# Mutating a minibinder against a cupin domain

The target was a cupin type-2 domain-containing protein from Pseudomonadota: MTQTTTSHAEGAHFERGLRAFFEYRDLGIAKATEGAFGAHVIRGIPGEHATGQWHTHDLPFQMFFVLKGWVRFEYEDIGEKTFKAGDCCYQPRLVKHREIEHSDDVEILEITGPAEFETKVVPAPASAAAAE

The starting design was a 73-residue minibinder: SKSLVEKFAKASKDKESRKLIEKVDESFQKAKKSGKPSEFNFTDAERLFKLLRKKGFDDAAEQLSKIVDEFLN

Structure prediction before any mutation:
Amino acid sequence: MTQTTTSHAEGAHFERGLRAFFEYRDLGIAKATEGAFGAHVIRGIPGEHATGQWHTHDLPFQMFFVLKGWVRFEYEDIGEKTFKAGDCCYQPRLVKHREIEHSDDVEILEITGPAEFETKVVPAPASAAAAE
Amino acid sequence: SKSLVEKFAKASKDKESRKLIEKVDESFQKAKKSGKPSEFNFTDAERLFKLLRKKGFDDAAEQLSKIVDEFLN
């Protein structure tokens, strides 16, 4: 039986991820929902930038909502988009995308279903090559 | 050059960590030989990073992060 779960921003802990440019604050949702949904706040590390690798996520549901700063992504279907505080994006399953850059102070709420998923590095899509 | 088992000698003494280090190393060597980054199991590398941090092998986790970044760049 799951219980009401809270996470408070004051005193929150951010953990480094595998890649050097982001840290992650777990919000306790994966545990509370037994893996049905995941949620975390992603924070940029000042002076660290994404390497621009194209990838996919095998995720039935993924969205993000920018809380602070900005991030710039490129999507195979809609091209380059800049998202600033208050903006959101739904990323369809297996959509090819890459991060181009983010502000030093960026913070993003990300919600997924399920909580765990596979990520694959892939070649740039034909649409990105044609747009050049 | 050295395998990840050799590079992460301290962490490789832990049986759980060693199994995942070996798995990640296998896909990493395959991707290096083929020149195809898509053959690298990025998901297992993320799992290894989390495991290394959980077990207190922070130096190995940081080395893994740098190796992955260098490989993908």

The site included the target's loop from Arg16 to Arg19, its stretch from Glu118 to Val121, and its Thr51 and Gln53. The binder faced this surface mainly with helices 3 and 4. Nothing was measured in a laboratory: all structures were computed, and each effect was judged from the predicted interface.

## Ser65Leu

On helix 4 of the binder, Ser65 hydrogen-bonded to the target's Arg16 and to the backbone of its Leu18. With leucine there, predicted affinity was much lower, and the binder could not be placed reliably. Leucine's side chain cannot form hydrogen bonds, so it probably left polar target groups unpartnered. The starting design remained the incumbent, the best so far and the basis for the next variant.

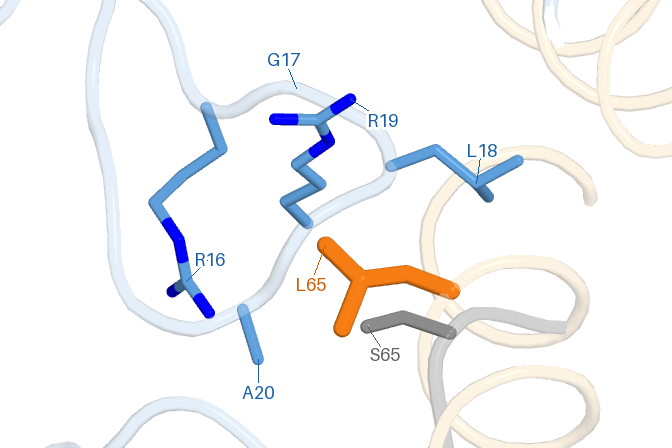
Ser65Leu is shown with the old side chain in gray, the new one in orange and target residues Arg16 to Ala20 in blue. Only one of the repeated predictions is pictured each time, with dashes for its possible hydrogen bonds; the description keeps to bonds found in a majority of the models.

## Pro37His, Glu46Met and Glu62Phe

The binder's loop residue Pro37 grazed target Val121, Glu46 on helix 3 lay against target Leu18, and Glu62 on helix 4 formed a salt bridge with target Arg16. The variant changing all three was predicted to bind more tightly and became the incumbent.

His37 stayed marginal, Met46 reached the target's Thr119 as well as Leu18, and Phe62 rested against Arg16. Methionine plausibly suits a leucine neighbor better than a charged group does, and an aromatic ring can lie favorably along arginine, but no single mutation could be credited.

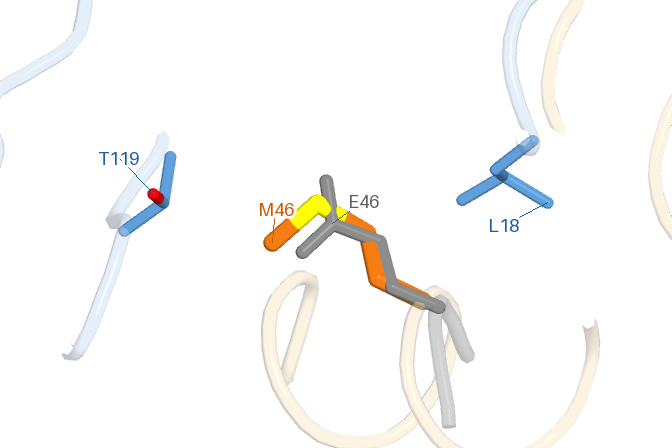
Glu46Met is shown beside target Leu18 and Thr119.

## Ser38Leu

Ser38, in a binder loop, only brushed target Val121. Leucine lowered the predicted affinity and was not kept. Its backbone hydrogen-bonded to that of target Val122, but hydrogen bonds from binder Thr43 to target Glu118 and from binder Leu72 to target Gln53 disappeared. Accommodating leucine may have shifted the binder at the expense of contacts elsewhere.

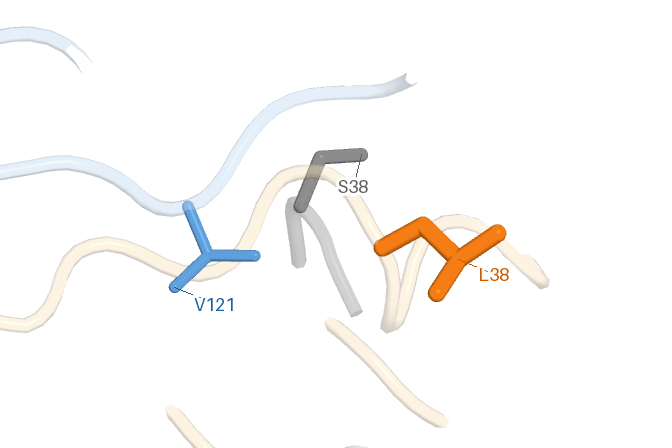
Ser38Leu appears next to target Val121.

## Leu64Val

Leu64 on helix 4 sat against the target's Leu18. The valine variant was predicted to bind far more weakly, and no dependable arrangement of the complex emerged. Valine is shorter and less comfortable in a helix, so it may have failed to reach Leu18 or unsettled the binder's own packing.

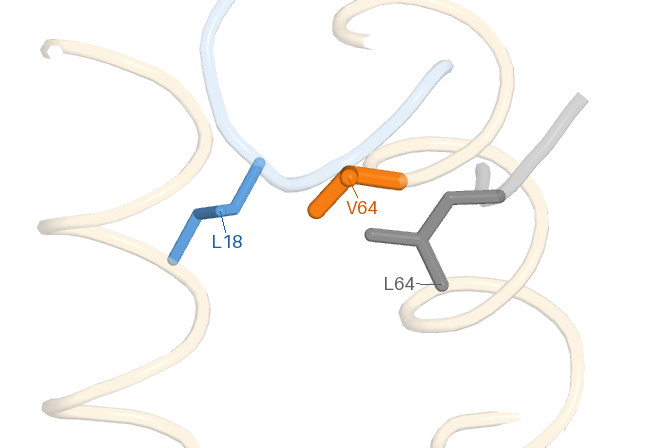
Leu64Val is drawn with target Leu18.

## Phe49Tyr

The ring of Phe49, on helix 3, covered the target's Arg16, Gly17 and Leu18. Adding a hydroxyl gave lower predicted affinity, so phenylalanine stayed. Tyr49 retained that packing and even hydrogen-bonded to the backbones of Arg16 and Gly17. The contacts did not explain the loss, though removing water from the hydroxyl may have cost more than the bonds returned.

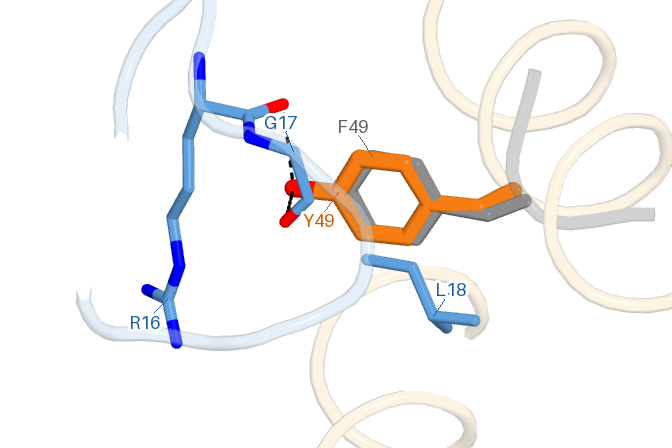
Phe49Tyr is shown with target Arg16, Gly17 and Leu18.

## Ala45Phe

Ala45 on helix 3 made only glancing contact with target Leu18. When it became phenylalanine, predicted affinity fell sharply, and the binder's position was uncertain. A light contact need not mean spare room, and the ring probably crowded Leu18 or the neighboring binder side chains.

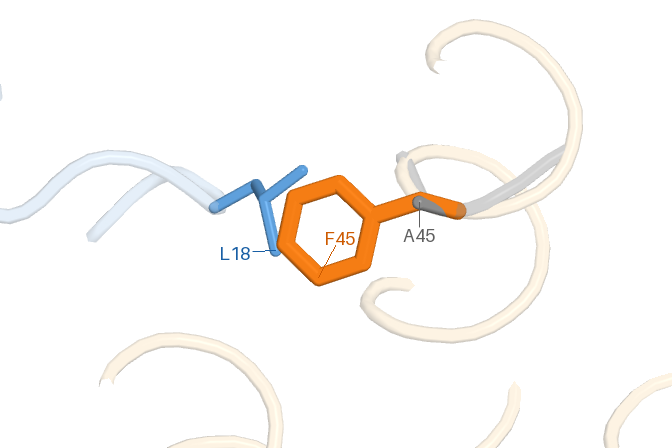
Ala45Phe is laid onto the earlier design's pose beside target Leu18.

## Phe49Trp, Phe62Trp and Asp69Ala

The binder's Phe49 lay along target Arg16 to Leu18, Phe62 met target Arg16, and Asp69 on helix 4 formed a salt bridge with target Arg19. Together, these mutations gave much weaker predicted binding and no trustworthy placement. The larger rings may have been too bulky, or the lost charge may have mattered, but their effects could not be separated.

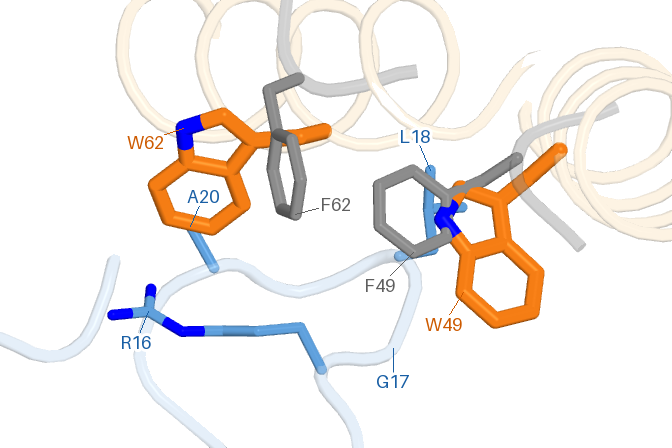
Phe49Trp and Phe62Trp appear with target Arg16, Gly17, Leu18 and Ala20.

## Asp69Leu and Leu72Pro

While binder Asp69 paired with target Arg19, Leu72 at the end of helix 4 touched target Gln53 and Val121, its backbone hydrogen-bonding to Gln53. Predicted affinity was far lower for this variant, whose position on the target was unresolved. Leucine cannot form a salt bridge and proline tends to distort helices, so either could have contributed.

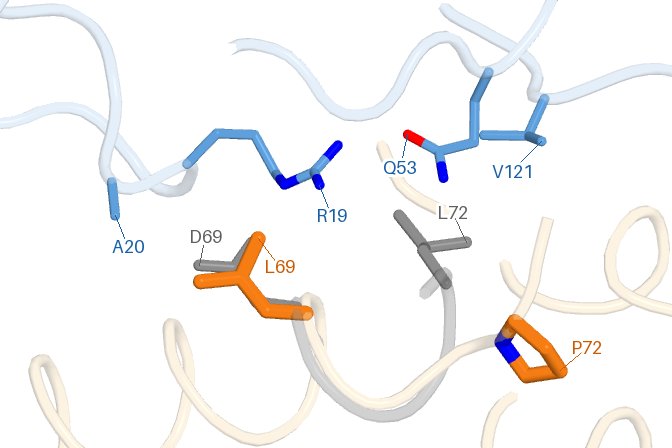
Leu72Pro and Asp69Leu are overlaid on the earlier design's pose with target Arg19, Ala20, Gln53 and Val121.

## Ser65Glu

Glutamate replaced binder Ser65, the hydrogen-bond partner of target Arg16 and the Leu18 backbone. The variant was predicted to bind much more weakly, with no reliable binding geometry. Despite the nearby arginines, a negative charge apparently did not suit this spot, perhaps because glutamate cannot donate a hydrogen bond to a backbone carbonyl.

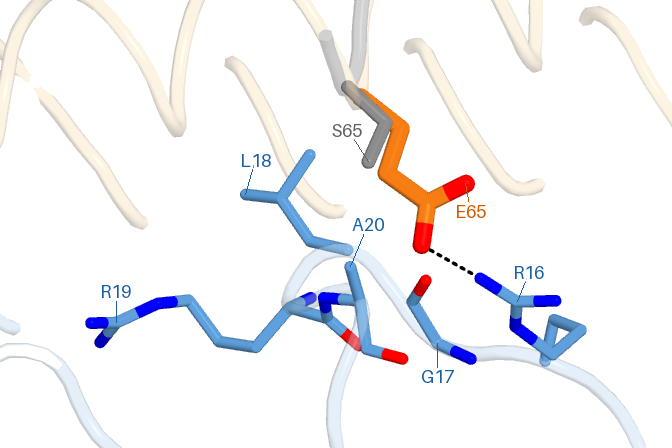
Ser65Glu is shown along target residues Arg16 to Ala20.

## Ser65Gln and Leu72Phe

The same serine, facing target Arg16 and Leu18, became glutamine, while binder Leu72, against target Gln53 and Val121, became phenylalanine. Predicted affinity was higher, and this variant took over as the incumbent.

Gln65 hydrogen-bonded to the target's Gly17 backbone and lay along Leu18, Arg19 and Ala20. Phe72 preserved the leucine's contacts, and binder Val68 gained contact with target Arg19. Glutamine, like serine but unlike leucine or glutamate, has a side chain that can donate a hydrogen bond, which may explain why it was accommodated. The gain itself could have come from either mutation.

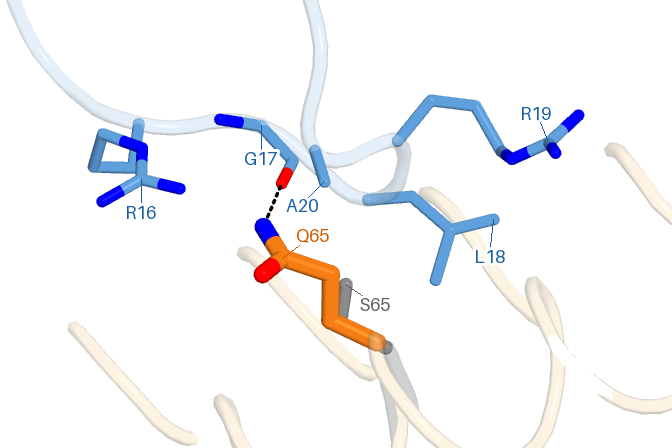
Ser65Gln is drawn beside target residues Arg16 to Ala20.

## Phe49Tyr revisited

In the new incumbent, Phe49 still covered target Arg16, Gly17 and Leu18. This time tyrosine made predicted binding far weaker. It kept the packing and hydrogen-bonded to the Arg16 backbone, so again the contacts offered little explanation. Losses in two backgrounds suggested that this position preferred a ring without a polar tip.

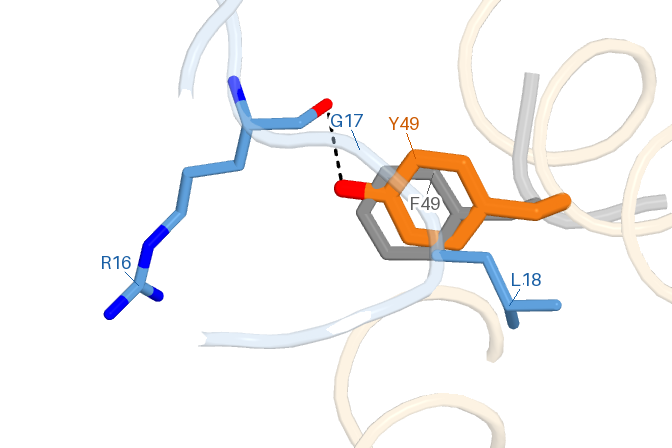
Phe49Tyr appears alongside target Arg16, Gly17 and Leu18.

## Phe42His and Leu64Gln

Phe42 on helix 3 touched the target's Leu18, Arg19, Thr119 and Val121, and binder Leu64 also met Leu18. Changing both brought a large drop in predicted affinity and left the complex poorly defined. Each mutation put a polar group into a largely hydrophobic patch, a plausible cause, although their shares were unknown.

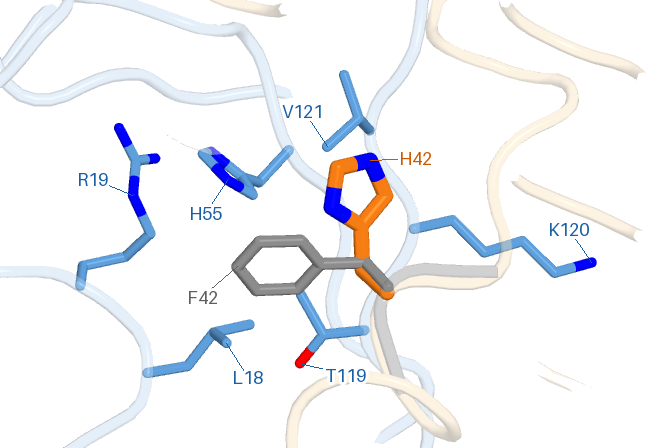
Phe42His is laid onto the earlier design's pose near target Leu18, Arg19, His55, Thr119 and Val121.

## Phe42Met, Arg53Lys and Gln63Arg

Binder Phe42 spanned target Leu18, Arg19, Thr119 and Val121. Arg53 on helix 3 skimmed target Glu15 and Arg16, while Gln63 on helix 4 had no consistent target contact. The triple variant was predicted to bind far more weakly and was set aside.

Met42 touched only Thr119 and Val121, neither Lys53 nor Arg63 engaged the target steadily, and binder Phe62 lost contact with Arg16. A looser hold on that target loop may have been responsible.

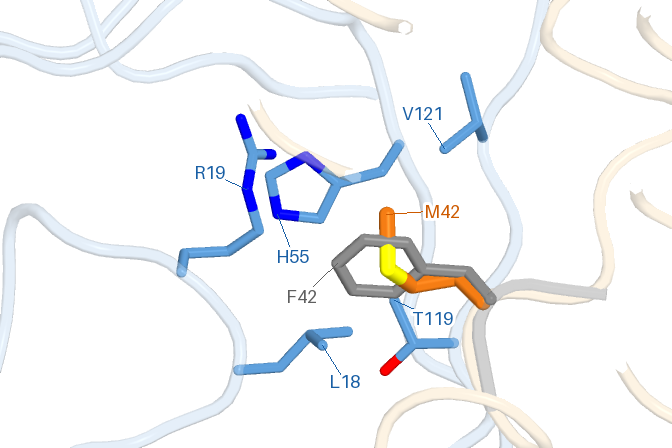
Phe42Met is shown among target Leu18, Arg19, His55, Thr119 and Val121.

## Met46Ser and Phe49Ile

Binder Met46 leaned on target Leu18 and Thr119, and binder Phe49 covered target Arg16 to Leu18. With serine and isoleucine in their places, predicted affinity dropped steeply and the binder had no well-defined position. Both side chains are smaller, so together they probably removed much of the hydrophobic cover around Leu18.

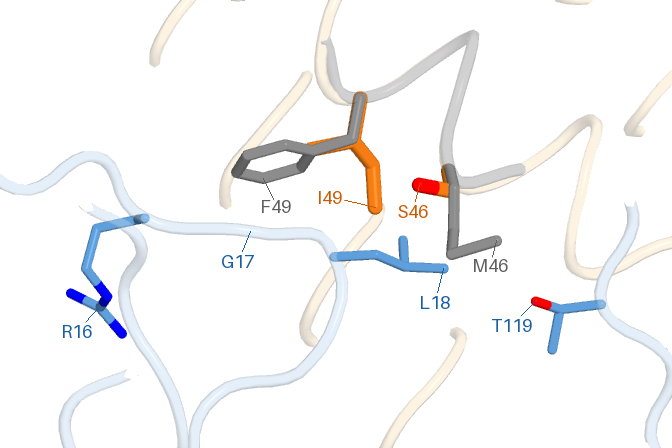
Phe49Ile and Met46Ser are overlaid on the earlier design's pose with target Arg16, Gly17, Leu18 and Thr119.

## Phe72Trp

Binder Phe72 rested on target Gln53 and Val121, with a backbone hydrogen bond to Gln53. Enlarging the ring left predicted affinity much lower. Trp72 kept these contacts, but binder Val68 no longer met target Arg19. The extra bulk may have nudged helix 4 away, though the visible change was small for so large a loss.

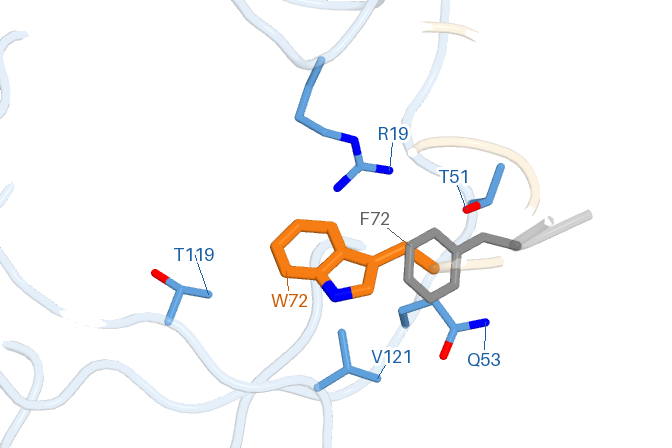
Phe72Trp is drawn with target Arg19, Thr51, Gln53, Thr119 and Val121.

## Phe42Met alone

Binder Phe42, against target Leu18, Arg19, Thr119 and Val121, now changed by itself. This variant was predicted to bind more tightly and became the incumbent.

Met42 touched only Thr119 and Val121, so added contacts did not explain the gain; a flexible side chain may simply have fitted more easily. The earlier loss with this mutation thus probably came from Arg53Lys, Gln63Arg or the combination.

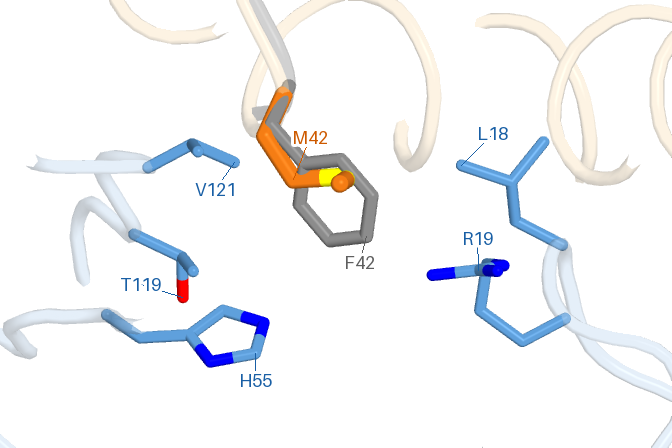
Phe42Met appears with target Leu18, Arg19, His55, Thr119 and Val121.

## Ser38Thr

The binder's Ser38 lightly brushed target Val121, Val122 and Pro123. Threonine raised the predicted affinity, and the mutation was carried forward. Thr38 settled against all three residues. Its extra methyl group probably filled a small gap beside this hydrophobic stretch, where leucine may have been too large.

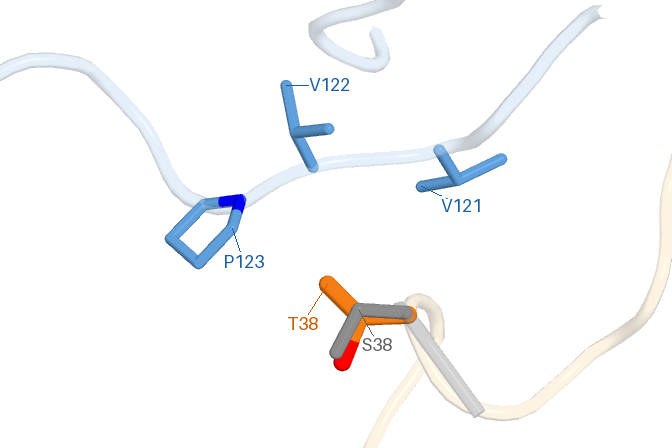
Ser38Thr is shown beside target Val121, Val122 and Pro123.

## Phe72Asp

Aspartate replaced the binder ring that lay on target Gln53 and Val121. Predicted affinity was far lower, and no convincing complex emerged. A short, charged side chain presumably could not replace the ring's nonpolar contact with Val121.

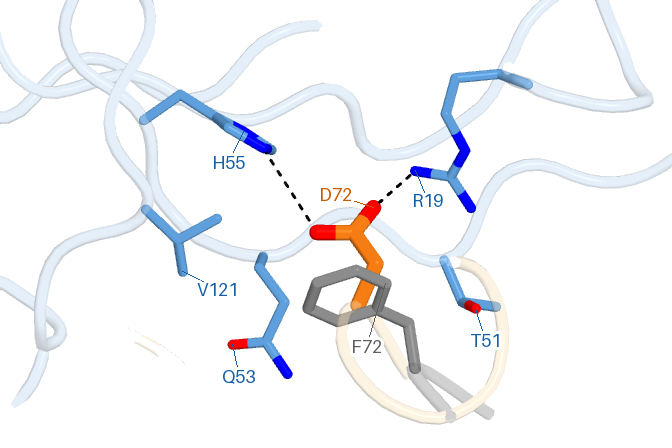
Phe72Asp appears among target Arg19, Thr51, Gln53, His55 and Val121.

## The final design and what this target wanted

The best design overall was the Ser38Thr variant: SKSLVEKFAKASKDKESRKLIEKVDESFQKAKKSGKHTEFNMTDAMRLFKLLRKKGFDDAAFQLQKIVDEFFN

It carried Pro37His, Ser38Thr, Phe42Met, Glu46Met, Glu62Phe, Ser65Gln and Leu72Phe. It was predicted to bind far more tightly than the starting design, with a confidently modelled interface.

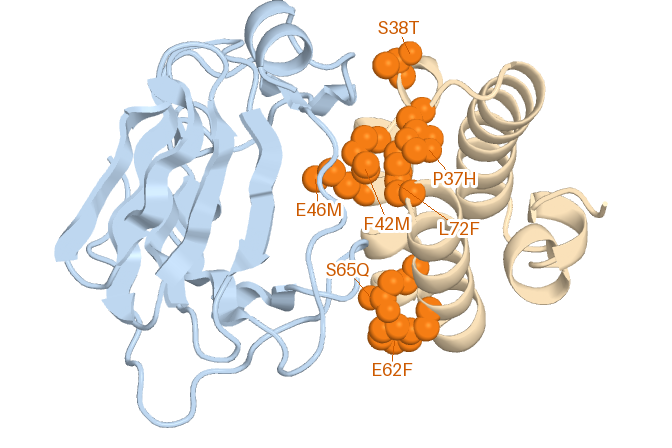
The final complex is shown with the target pale blue, the binder pale orange and the side chains that differ from the start as orange spheres.

The predictions favored a close hydrophobic enclosure of target Leu18, built from binder Ala45, Met46, Phe49, Leu64 and Val68. They preferred a small residue at 45, phenylalanine at 49 and leucine at 64. Along the same target loop, binder position 65 appeared to need a neutral hydrogen-bond donor, while binder Phe62 lay against target Arg16 and binder Arg53 formed a salt bridge with target Glu15.

Around target Val121, the predictions favored threonine at binder position 38, methionine at 42 and a hydrophobic residue no larger than phenylalanine at 72, with binder Thr43 hydrogen-bonding to the target's Thr119 backbone nearby. They disfavored excess bulk at 38, 45 and 72, tyrosine at 49, leucine or glutamate at 65, aspartate at 72, and shrinking the side chains around target Leu18.